The starting design was a 73-residue helical minibinder that lay with its second helix against the target, an SRPBCC domain-containing protein from an Acidimicrobiales bacterium. All structures and binding effects described here were predicted by a model, and none was measured experimentally.

Target sequence: MTPPHATEPSRLGHLLRDHDRRGLRFERHLRHTPQVVWTAITDSEHLRAWLPTDIVGERRSGAPVRLPFWPEVVERFEIPEPDSYVDGEIVVYDPPTTFAWNWGGDLIRFELEAVDGGTLLTLTTWLGPAPVEPWQAAAGWHSCLDHLGALLDHGDTSGVASGDPTSLEPTYQAAFGPAPDVS

Starting binder sequence: SEEEEERIKRLDFRDGPIVRAILQKVEKELEEEEEDDDEDSEERRRERRKRFNKKVKEILGEEQWNLLRNARR

The predicted pose of the binder on its target:
């Protein structure tokens, strides 16, 4: 048994590469059982506190889902209704260990492993093409995971100050380095 | 600063993934609107890029889009 803080990777996400694809991986140690964490990452009632979209549809491998942005996001950006959601598909639904879905061109995968003192949560996302850099997505997912942690620990996220994406962007820009092309 | 506060007010902790999803959705929709028998020419790619930028600016606003494009360096 190892102390969680002495051997755990940092809370920062890591850039992955597989041929032409880039990905992100985060590891978070949560002081809650896999079943409690599972409910927080799958139940729409909880998703609004930390995930960018709801997931509307059957939780079944292969099932189509709709991924609507939350009303406060739609209102803040003034997003037209036809643009207010993304289409997706459940890729894996294996309670309480693996939940993965396609989020537009990205794959989002959560894996939960029971460990001493709680759960090791791993978020892996394989990024489809987009005209933005991986560090921008990494800062956002980092903050989403901070909100998930606060939801689990305190039942709300109103006090989350750490993980502000604006304050995290320089960290991820430095950690990921220059874009693959130098311009 | 006042500019920094305004930027923070426009950004939500979820914005990175949200913006990414919006950009991908717009790109896919524009590709689906093109005719199947048309060749993927440089002229078509330029026109698609113009339409892409116009649509994204409509959704996100020009200031936010320009900030995101500049941050790609």
């Amino acid at each position: 048994m190892t102390p969680p803080h002495a051997t755990e990777p940092s809370r920062l996400g890591h850039l992955l590469r597989d041929h032409d694809r880039r990905g992100l991986r985060f590891e978070r140690h949560l002081r809650h059982t896999p079943q409690v964490v599972w409910t927080a990452i799958t139940d729409s009632e909880h998703l609004r506190a930390w995930l960018p979209t709801d997931i509307v549809g059957e939780r079944r491998s292969g099932a189509p889902v709709r991924l609507p942005f939350w009303p406060e996001v739609v209102e803040r950006f003034e997003i037209p209704e036809p643009d207010s959601y993304v289409d997706g598909e459940i890729v894996v639904y294996d309670p309480p260990t693996t939940f993965a879905w396609n989020w537009g061109g990205d794959l989002i995968r959560f894996e939960l492993e029971a460990v001493d003192g709680g759960t090791l949560l791993t978020l892996t996302t394989w990024l489809g093409p987009a005209p933005v850099e991986p560090w921008q997505a990494a800062a956002g997912w980092h903050s989403c995971l901070d909100h998930l942690g606060a939801l689990l620990d305190h039942g709300d996220t109103s006090g989350v100050a750490s993980g502000d994406p604006t304050s995290l962007e320089p960290t991820y820009q430095a950690a990921f380095g220059p874009a693959p092309d130098v311009s | 600063s006042e500019e920094e506060e305004e930027r923070i007010k426009r950004l939500d902790f979820r914005d990175g993934p949200i913006v990414r999803a919006i950009l991908q959705k717009v790109e896919k929709e524009l590709e689906e609107e093109e005719e199947d028998d048309d060749e993927d020419s440089e002229e078509r790619r330029r026109e698609r890029r113009k339409r892409f930028n116009k649509k994204v600016k409509e959704i996100l606003g020009e200031e936010q889009w320009n900030l995101l494009r500049n941050a790609r360096r």

Along that helix, binder Pro17 sat among target Pro52, Trp103, Gly140 and Trp141, while binder Ile18, Ala21 and Ile22 gathered around target Phe69. Binder Arg14, Asp15 and Arg20 formed salt bridges with target Glu72, Arg76 and Asp106, respectively. Binder Leu23 and Gln24 met the target loop running from Gly128 to Val132, and the third and fourth helices added flanking contacts. Each candidate was made from, and compared with, the best design up to that point, called the parent.

Candidate 1 combined P17T, K55R and L68R. Binder Pro17 had occupied the pocket by target Trp103 and Trp141, whereas Lys55 and Leu68 only grazed target Asp83 and Gln136. The combination was predicted to diminish binding sharply and was discarded. No reliable pose emerged, so a penalty for placing a threonine hydroxyl in a nonpolar pocket remained conjecture.

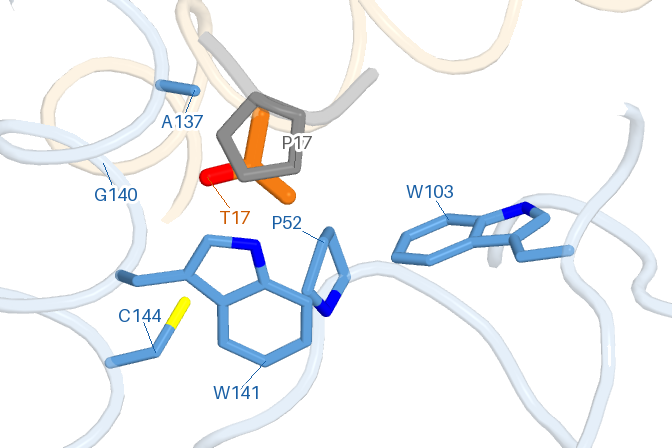
P17T near target Pro52, Trp103 and Trp141, with the old side chain in gray, the new one in orange and target residues in blue. Throughout, dashed lines are the polar contacts of just the one model drawn; a bond that most other predictions lack is treated as absent in the text.

Candidate 2 carried F13P alone, replacing a ring that rested on target Trp50, Ser143, Cys144 and His147. Predicted binding was essentially unchanged, and the parent was retained. The proline touched target Pro165, and binder Arg14 took over the contacts with target Ser143 and His147, which may have compensated for the missing ring.

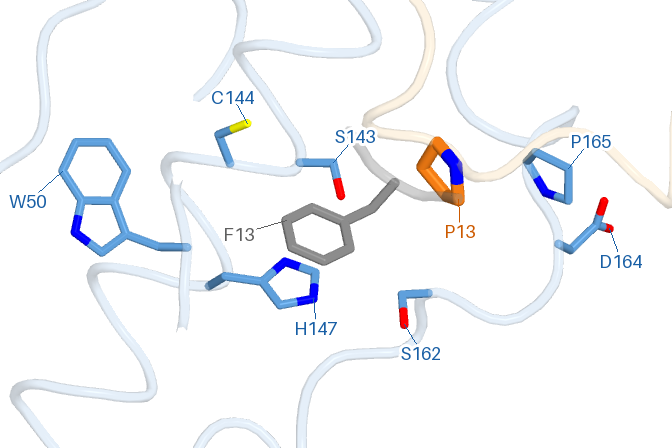
F13P with target Trp50, Ser143, Cys144, His147 and Pro165.

In candidate 3, L23I altered a leucine lying against target Pro131 and Val132. By the model, this design was less likely to bind, and it was dropped. It could not be placed on the target with confidence. Isoleucine branches closer to the backbone than leucine, which might have suited either the helix or the fit against this loop less well.

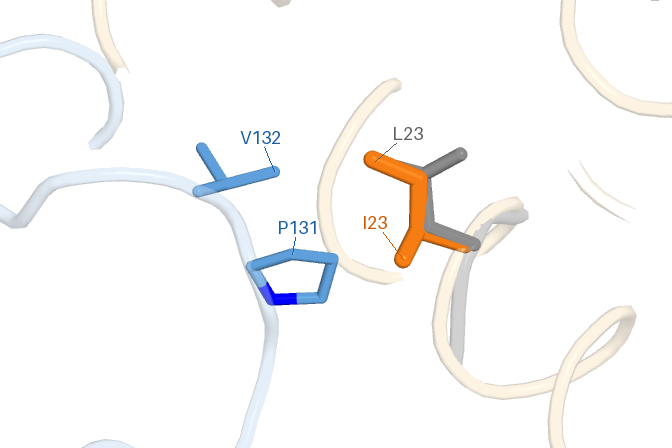
L23I beside target Pro131 and Val132.

Candidate 4 introduced R14E, Q24N and A71L. Binder Arg14 had paired with target Glu72, Gln24 had hydrogen-bonded to target Asp106 and the backbone of Gly105 and Pro129, and Ala71 had touched target Trp135. These mutations were predicted to diminish binding and were not kept. Binder Glu14 found no stable partner, while the shorter Asn24 held target Asp106 but traded its backbone bonds for one to Ala130. Reversing a charge near a target glutamate was a plausible cause, though it was not tested alone.

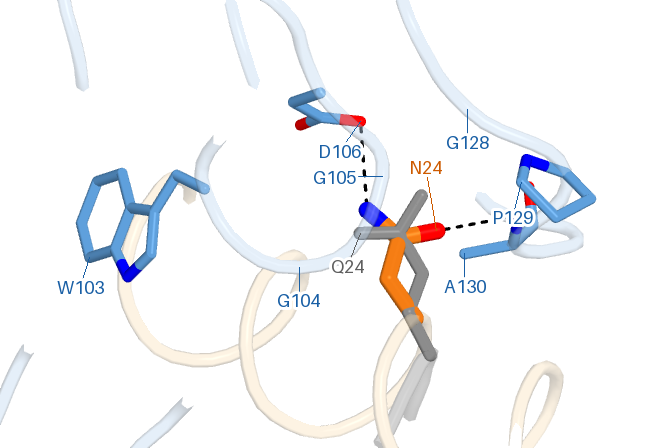
Q24N among target Gly104, Gly105, Asp106, Pro129 and Ala130.

Candidate 5 joined F13P to I18V and L23M. Binder Phe13 had lain by target Trp50 and His147, Ile18 on target Pro52, Phe69 and Val73, and Leu23 on target Pro131 and Val132. The set was predicted to boost binding and became the parent. Binder Val18 and Met23 preserved their predecessors' contacts, with Val18 also meeting target Phe77. Binder Pro13 touched target Ser143 and Pro165, and Arg14 settled against target Ser143 and His147 and bonded to the Ala49 backbone. Since F13P alone had been neutral, the gain probably required at least one of the other mutations.

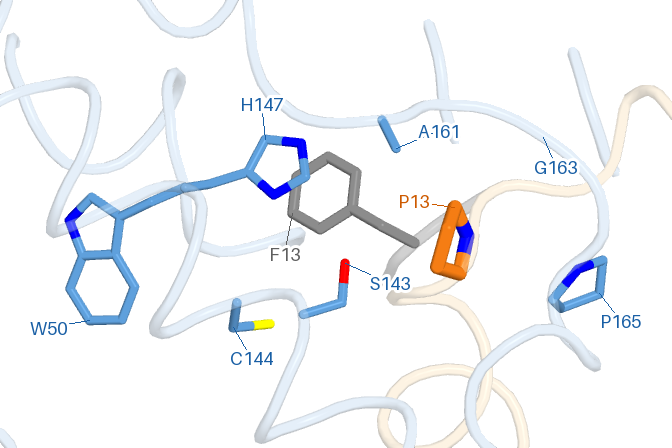
F13P with target Trp50, Ser143, His147, Gly163 and Pro165.

Candidate 6 made the single mutation P17L, where the proline touched target Trp103, Gly140 and Trp141. The model rated it more likely to bind, and it was carried forward. Leucine retained those partners and reached target Ala137, while binder Arg14 gained a hydrogen bond to target His147. The larger side chain probably filled the pocket better, and restoring a backbone NH may also have steadied the helix.

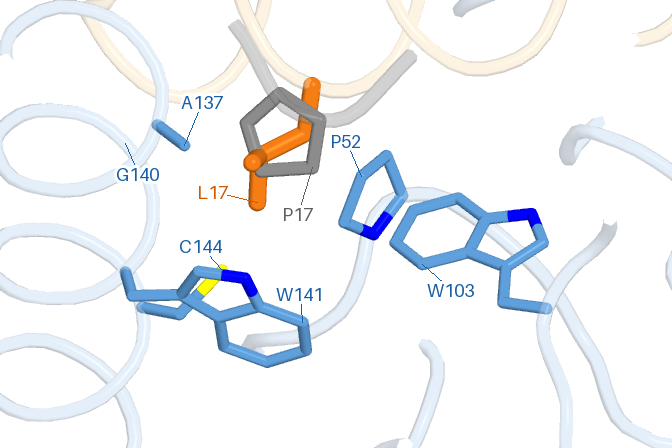
P17L among target Trp103, Ala137, Gly140 and Trp141.

V18Y, A21E and Q64E made up candidate 7. Binder Val18 had contacted target Pro52, Phe69, Val73 and Phe77, Ala21 target Phe69 and Trp103, and Gln64 target Phe77. Modelled binding stayed about level, so the parent stood. Binder Tyr18 kept only target Phe69 and Val73, and Glu21 approached the similarly charged target Asp106. New contacts elsewhere, such as binder Arg20 against target Ala137, may have offset these drawbacks.

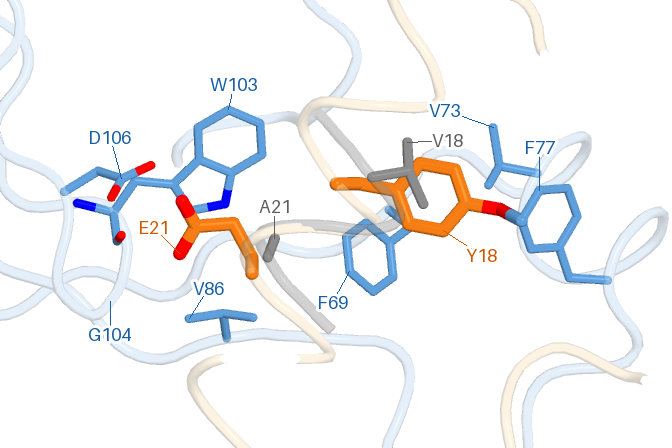
V18Y and A21E near target Phe69, Val73, Phe77, Trp103 and Asp106.

Candidate 8 carried K9R, L11Y and E29L. Binder Lys9 had no lasting contact, Leu11 brushed target Pro165, and Glu29 lay near the like charge of target Asp83. The result was less likely to bind, by the model, and was set aside. Binder Tyr11 hydrogen-bonded to target Glu169, and Leu29 removed the apparent repulsion, so the contacts did not explain the decline.

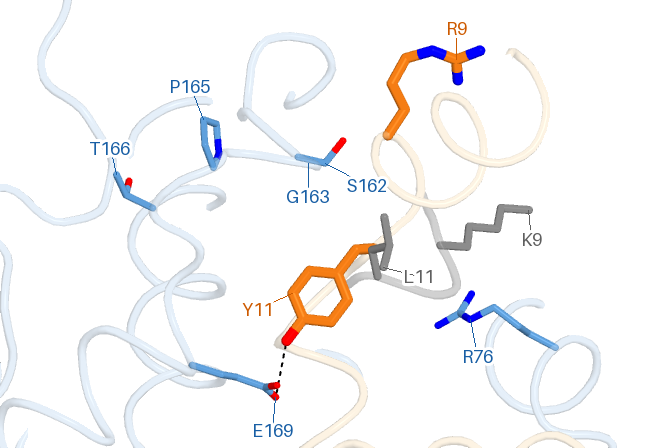
L11Y and K9R with target Arg76, Pro165 and Glu169.

Candidate 9 combined V19F, L68I and R72S. Binder Val19 had leaned on target Phe77, while Leu68 and Arg72 skimmed the target around Pro131, Val132 and Gln136. No appreciable change in binding was predicted, and the parent was kept. Binder Phe19 still met target Phe77, but binder Val18 and Leu60 lost that ring, suggesting that packing was merely redistributed.

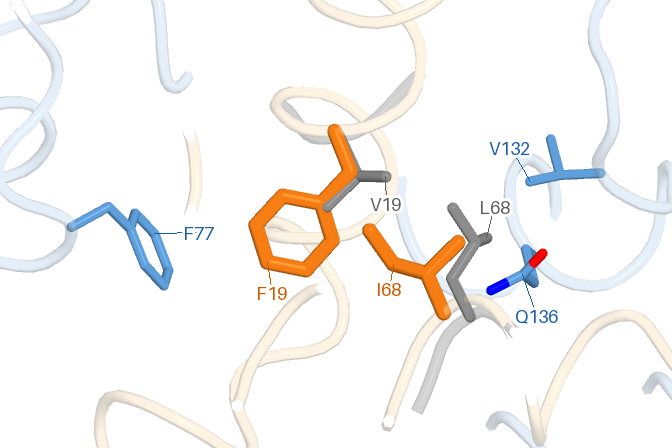
V19F and L68I with target Phe77, Val132 and Gln136.

Candidate 10 introduced L17M, R20H and E29Y. Binder Leu17 had filled the tryptophan-lined pocket, Arg20 had engaged target Asp106 and the Gly128 backbone, and Glu29 had neighboured target Asp83. The model judged this candidate far less likely to bind, and it was rejected. In a shifted pose, binder Met17 reached target Pro52 and Cys144, and Tyr29 bonded to target Asp83. Binder His20, shorter and usually uncharged, offered target Asp106 a hydrogen bond in place of the salt bridge, which may have contributed to the loss.

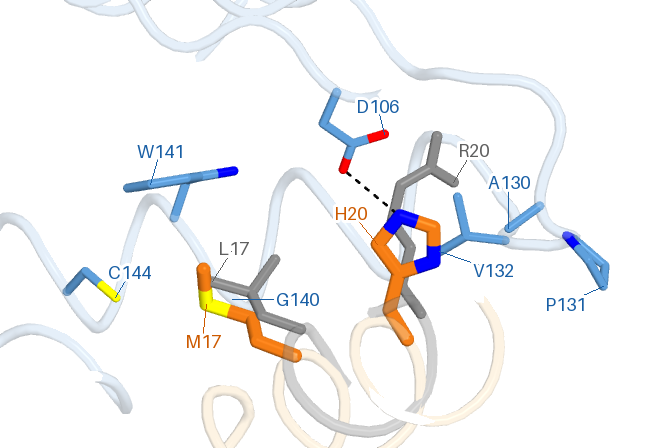
L17M and R20H near target Asp106, Ala130, Val132, Trp141 and Cys144.

In candidate 11, V19A and L60I changed two residues resting on target Phe77, and R72W changed one at the edge of target Pro131. It was about as likely to bind as the parent, by the model, and was not adopted. Binder Ile60 stayed on the ring and Ala19 lost it, while Trp72 lay on target Pro131 and Val132 and bonded to the Pro131 backbone. Gains and losses may have cancelled.

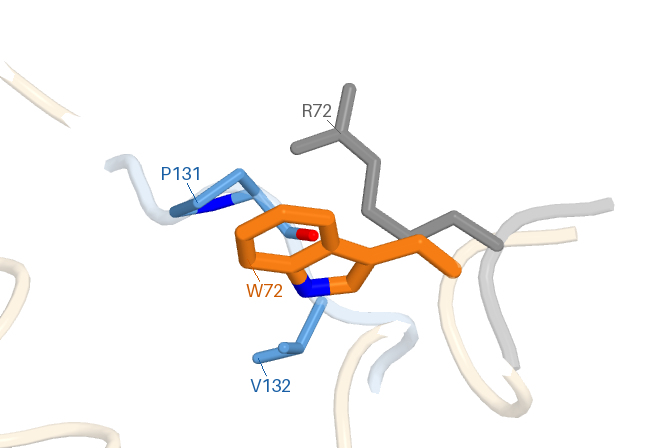
R72W beside target Pro131 and Val132.

Candidate 12 comprised L11A, D12T and V19F. Binder Leu11 and Asp12 had made only glancing contact with target Pro165 and Ser143, and Val19 had touched target Phe77. Together they were predicted to boost binding, giving a new parent. Binder Ala11 and Phe19 both met target Phe77, and binder Ala71 gained a main-chain hydrogen bond with target Glu133. V19F had earlier appeared in a neutral set, so the loop mutations may have helped reseat the binder, although no single mutation could be credited.

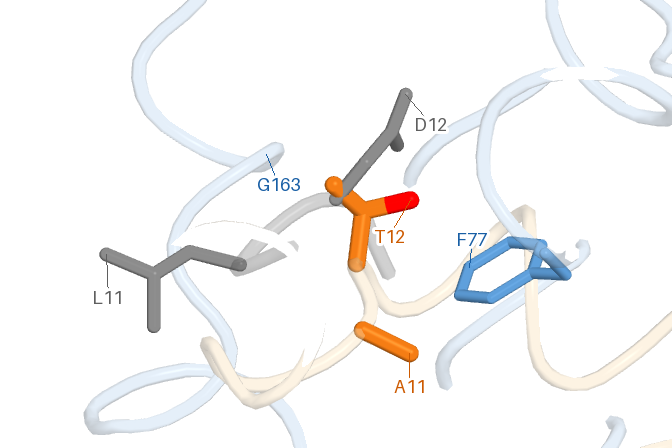
L11A and D12T near target Phe77 and Gly163, with the old binder superposed on the new pose.

Candidate 13 carried E3R, R7K and K28R, all at positions without persistent target contact. Predicted binding hardly moved, and the parent remained. The new side chains also stayed clear of the target, which probably explained why even a charge reversal was tolerated.

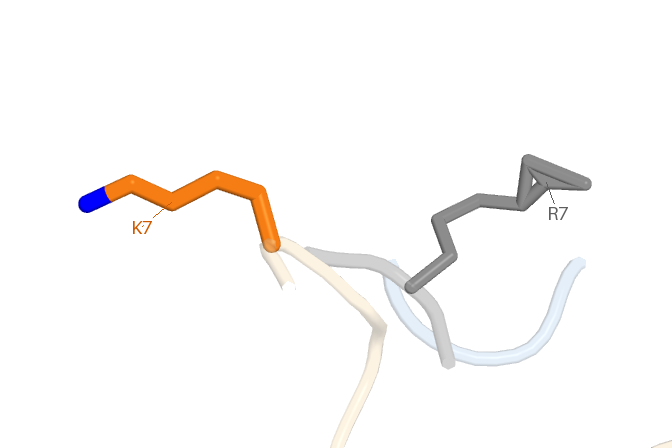
R7K, with the old binder superposed on the new pose and no target residue near enough to draw.

Candidate 14 combined L17V, K55L and R72H. Binder Leu17 had contacted target Trp103, Ala137, Gly140 and Trp141, while Lys55 grazed target Asp83 and Arg72 grazed target Pro131 and Val132. The trio was predicted to diminish binding and went no further. Binder His72 bonded to target Glu133 and Gln136, but Val17 exchanged target Ala137 for Pro52, and Arg14 lost its bond to target His147. Poorer filling of the pocket by valine may have outweighed the peripheral gains.

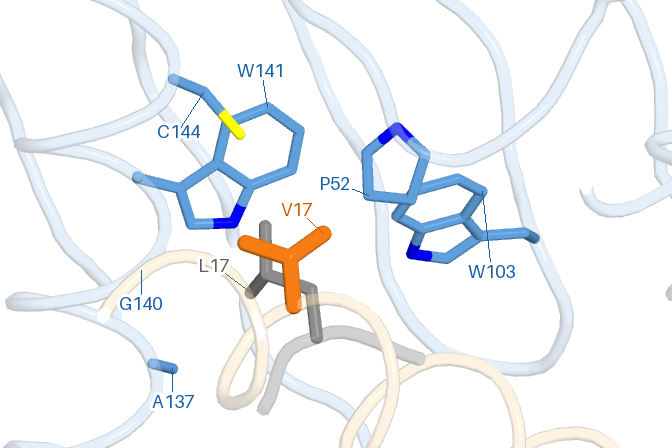
L17V among target Pro52, Trp103, Ala137, Gly140 and Trp141.

Candidate 15 introduced K9R, G16N and E27M. Of the old binder residues, only Gly16 had touched the target, lightly, at Gln136. The predicted effect on binding was neutral, leaving the parent in place. Binder Asn16 bonded to target Gln136 and Glu169, and Met27 covered target Pro129 and Ala130. Losses elsewhere, including the bond from binder Ala71 to target Glu133, possibly balanced these additions.

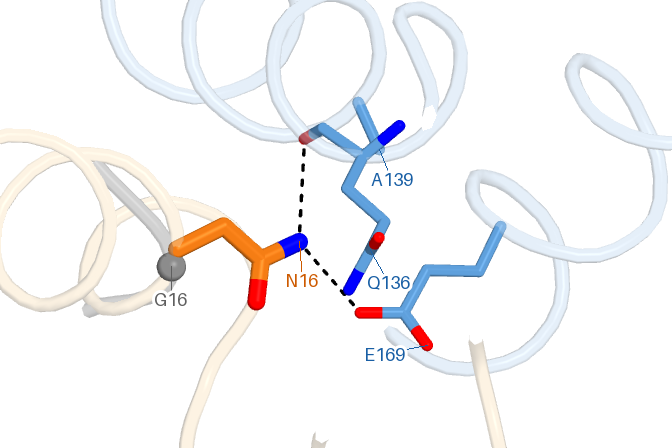
G16N with target Gln136, Ala139 and Glu169.

L17P, Q64D and R73M formed candidate 16. Binder Leu17 had sat in its pocket, Gln64 on target Phe77, and Arg73 against target Pro131 and Glu133. Binding was predicted to diminish greatly, and the mutations were discarded. The binder adopted a different pose, with Pro17 on target Phe69 and both Asp64 and Met73 disengaged. Undoing P17L probably contributed, though proline had occupied the pocket in the starting design, so the other substitutions may also have mattered.

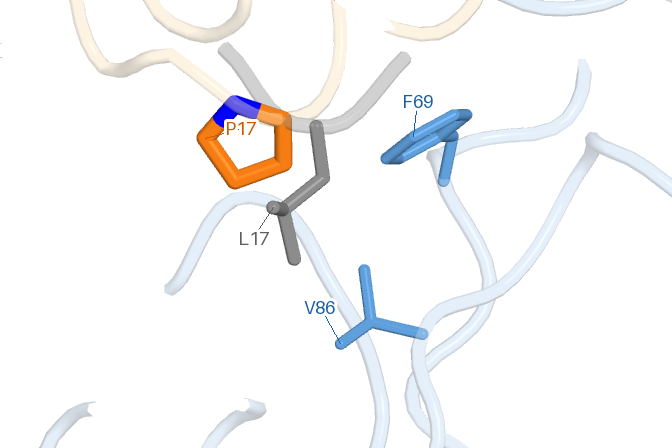
L17P near target Phe69 and Val86, with the old binder superposed on the new pose.

Candidate 17 carried R14F, L17W and A21L. Binder Arg14 had hydrogen-bonded to target His147 and the backbone of Ala49 and Trp50, Leu17 had filled the pocket, and Ala21 had fitted against target Phe69 and Trp103. By the model it was much less likely to bind, and the parent was retained. The pose shifted, with binder Phe14 against target Gly140 and Trp141, Trp17 touching only target Trp103 and Trp141, and Leu21 only target Phe69. Lost hydrogen bonds and excess bulk were both likely factors.

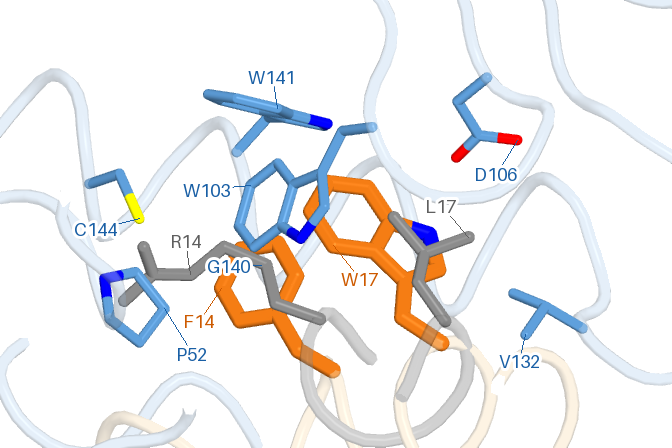
R14F and L17W near target Pro52, Trp103, Gly140 and Trp141, with the old binder superposed on the new pose.

Candidate 18 combined T12S, L17F and I22V. Binder Thr12 had brushed target Gly163, Leu17 had reached target Ala137 within the pocket, and Ile22 had rested on target Phe69 and Ile79. These mutations were predicted to diminish binding markedly and were not kept. Binder Phe17 gained target Pro52 and Cys144 but lost Ala137, and Val22 made no steady contact. A rigid ring in the pocket and a shortened side chain further along may together have loosened the helix's fit.

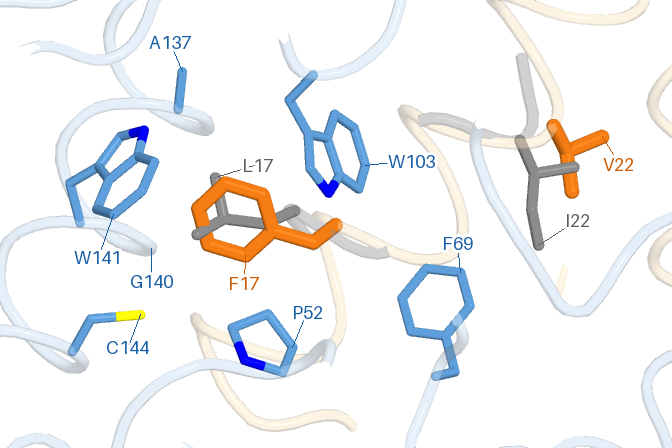
L17F and I22V with target Pro52, Phe69, Trp103, Ala137 and Cys144.

The best design overall was candidate 12, which differed from the start by L11A, D12T, F13P, P17L, I18V, V19F and L23M. By the model it was far more likely to bind than the starting design, and its interface was predicted with confidence.

Final binder sequence: SEEEEERIKRATPRDGLVFRAIMQKVEKELEEEEEDDDEDSEERRRERRKRFNKKVKEILGEEQWNLLRNARR

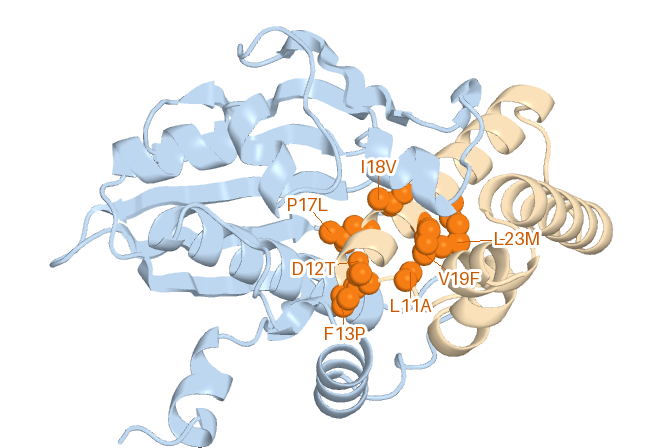
The whole final complex, with the target in pale blue, the binder in pale orange and side chains that differ from the start as orange spheres.

Taken together, the predictions favored a binder helix with a moderately sized nonpolar face bordered by long polar side chains. The clearest preference was for leucine at binder position 17, against target Trp103, Ala137, Gly140 and Trp141. It was the only mutation predicted to boost binding on its own, and every candidate that replaced it fared worse, though always with other mutations present. Around it, the favored design placed binder Val18, Ala21 and Ile22 on target Phe69, Ala11 and Phe19 on target Phe77, Pro13 near target Pro165, and unbranched Met23 on target Pro131 and Val132. Its polar anchors were binder Arg14 to target His147 and the Ala49 and Trp50 backbone, binder Asp15 to target Arg76, and binder Arg20 and Gln24 to target Asp106 and nearby loop backbone.

The predictions disfavored isoleucine at binder position 23 and, on the weaker evidence of combined mutations, aromatic or β-branched residues at 17, removal of Arg14 or Arg20, and shortening of Ile22 or Gln24. Changes away from the interface left predicted binding about the same, and extra side-chain hydrogen bonds at its rim were not enough to raise it in the combinations tried.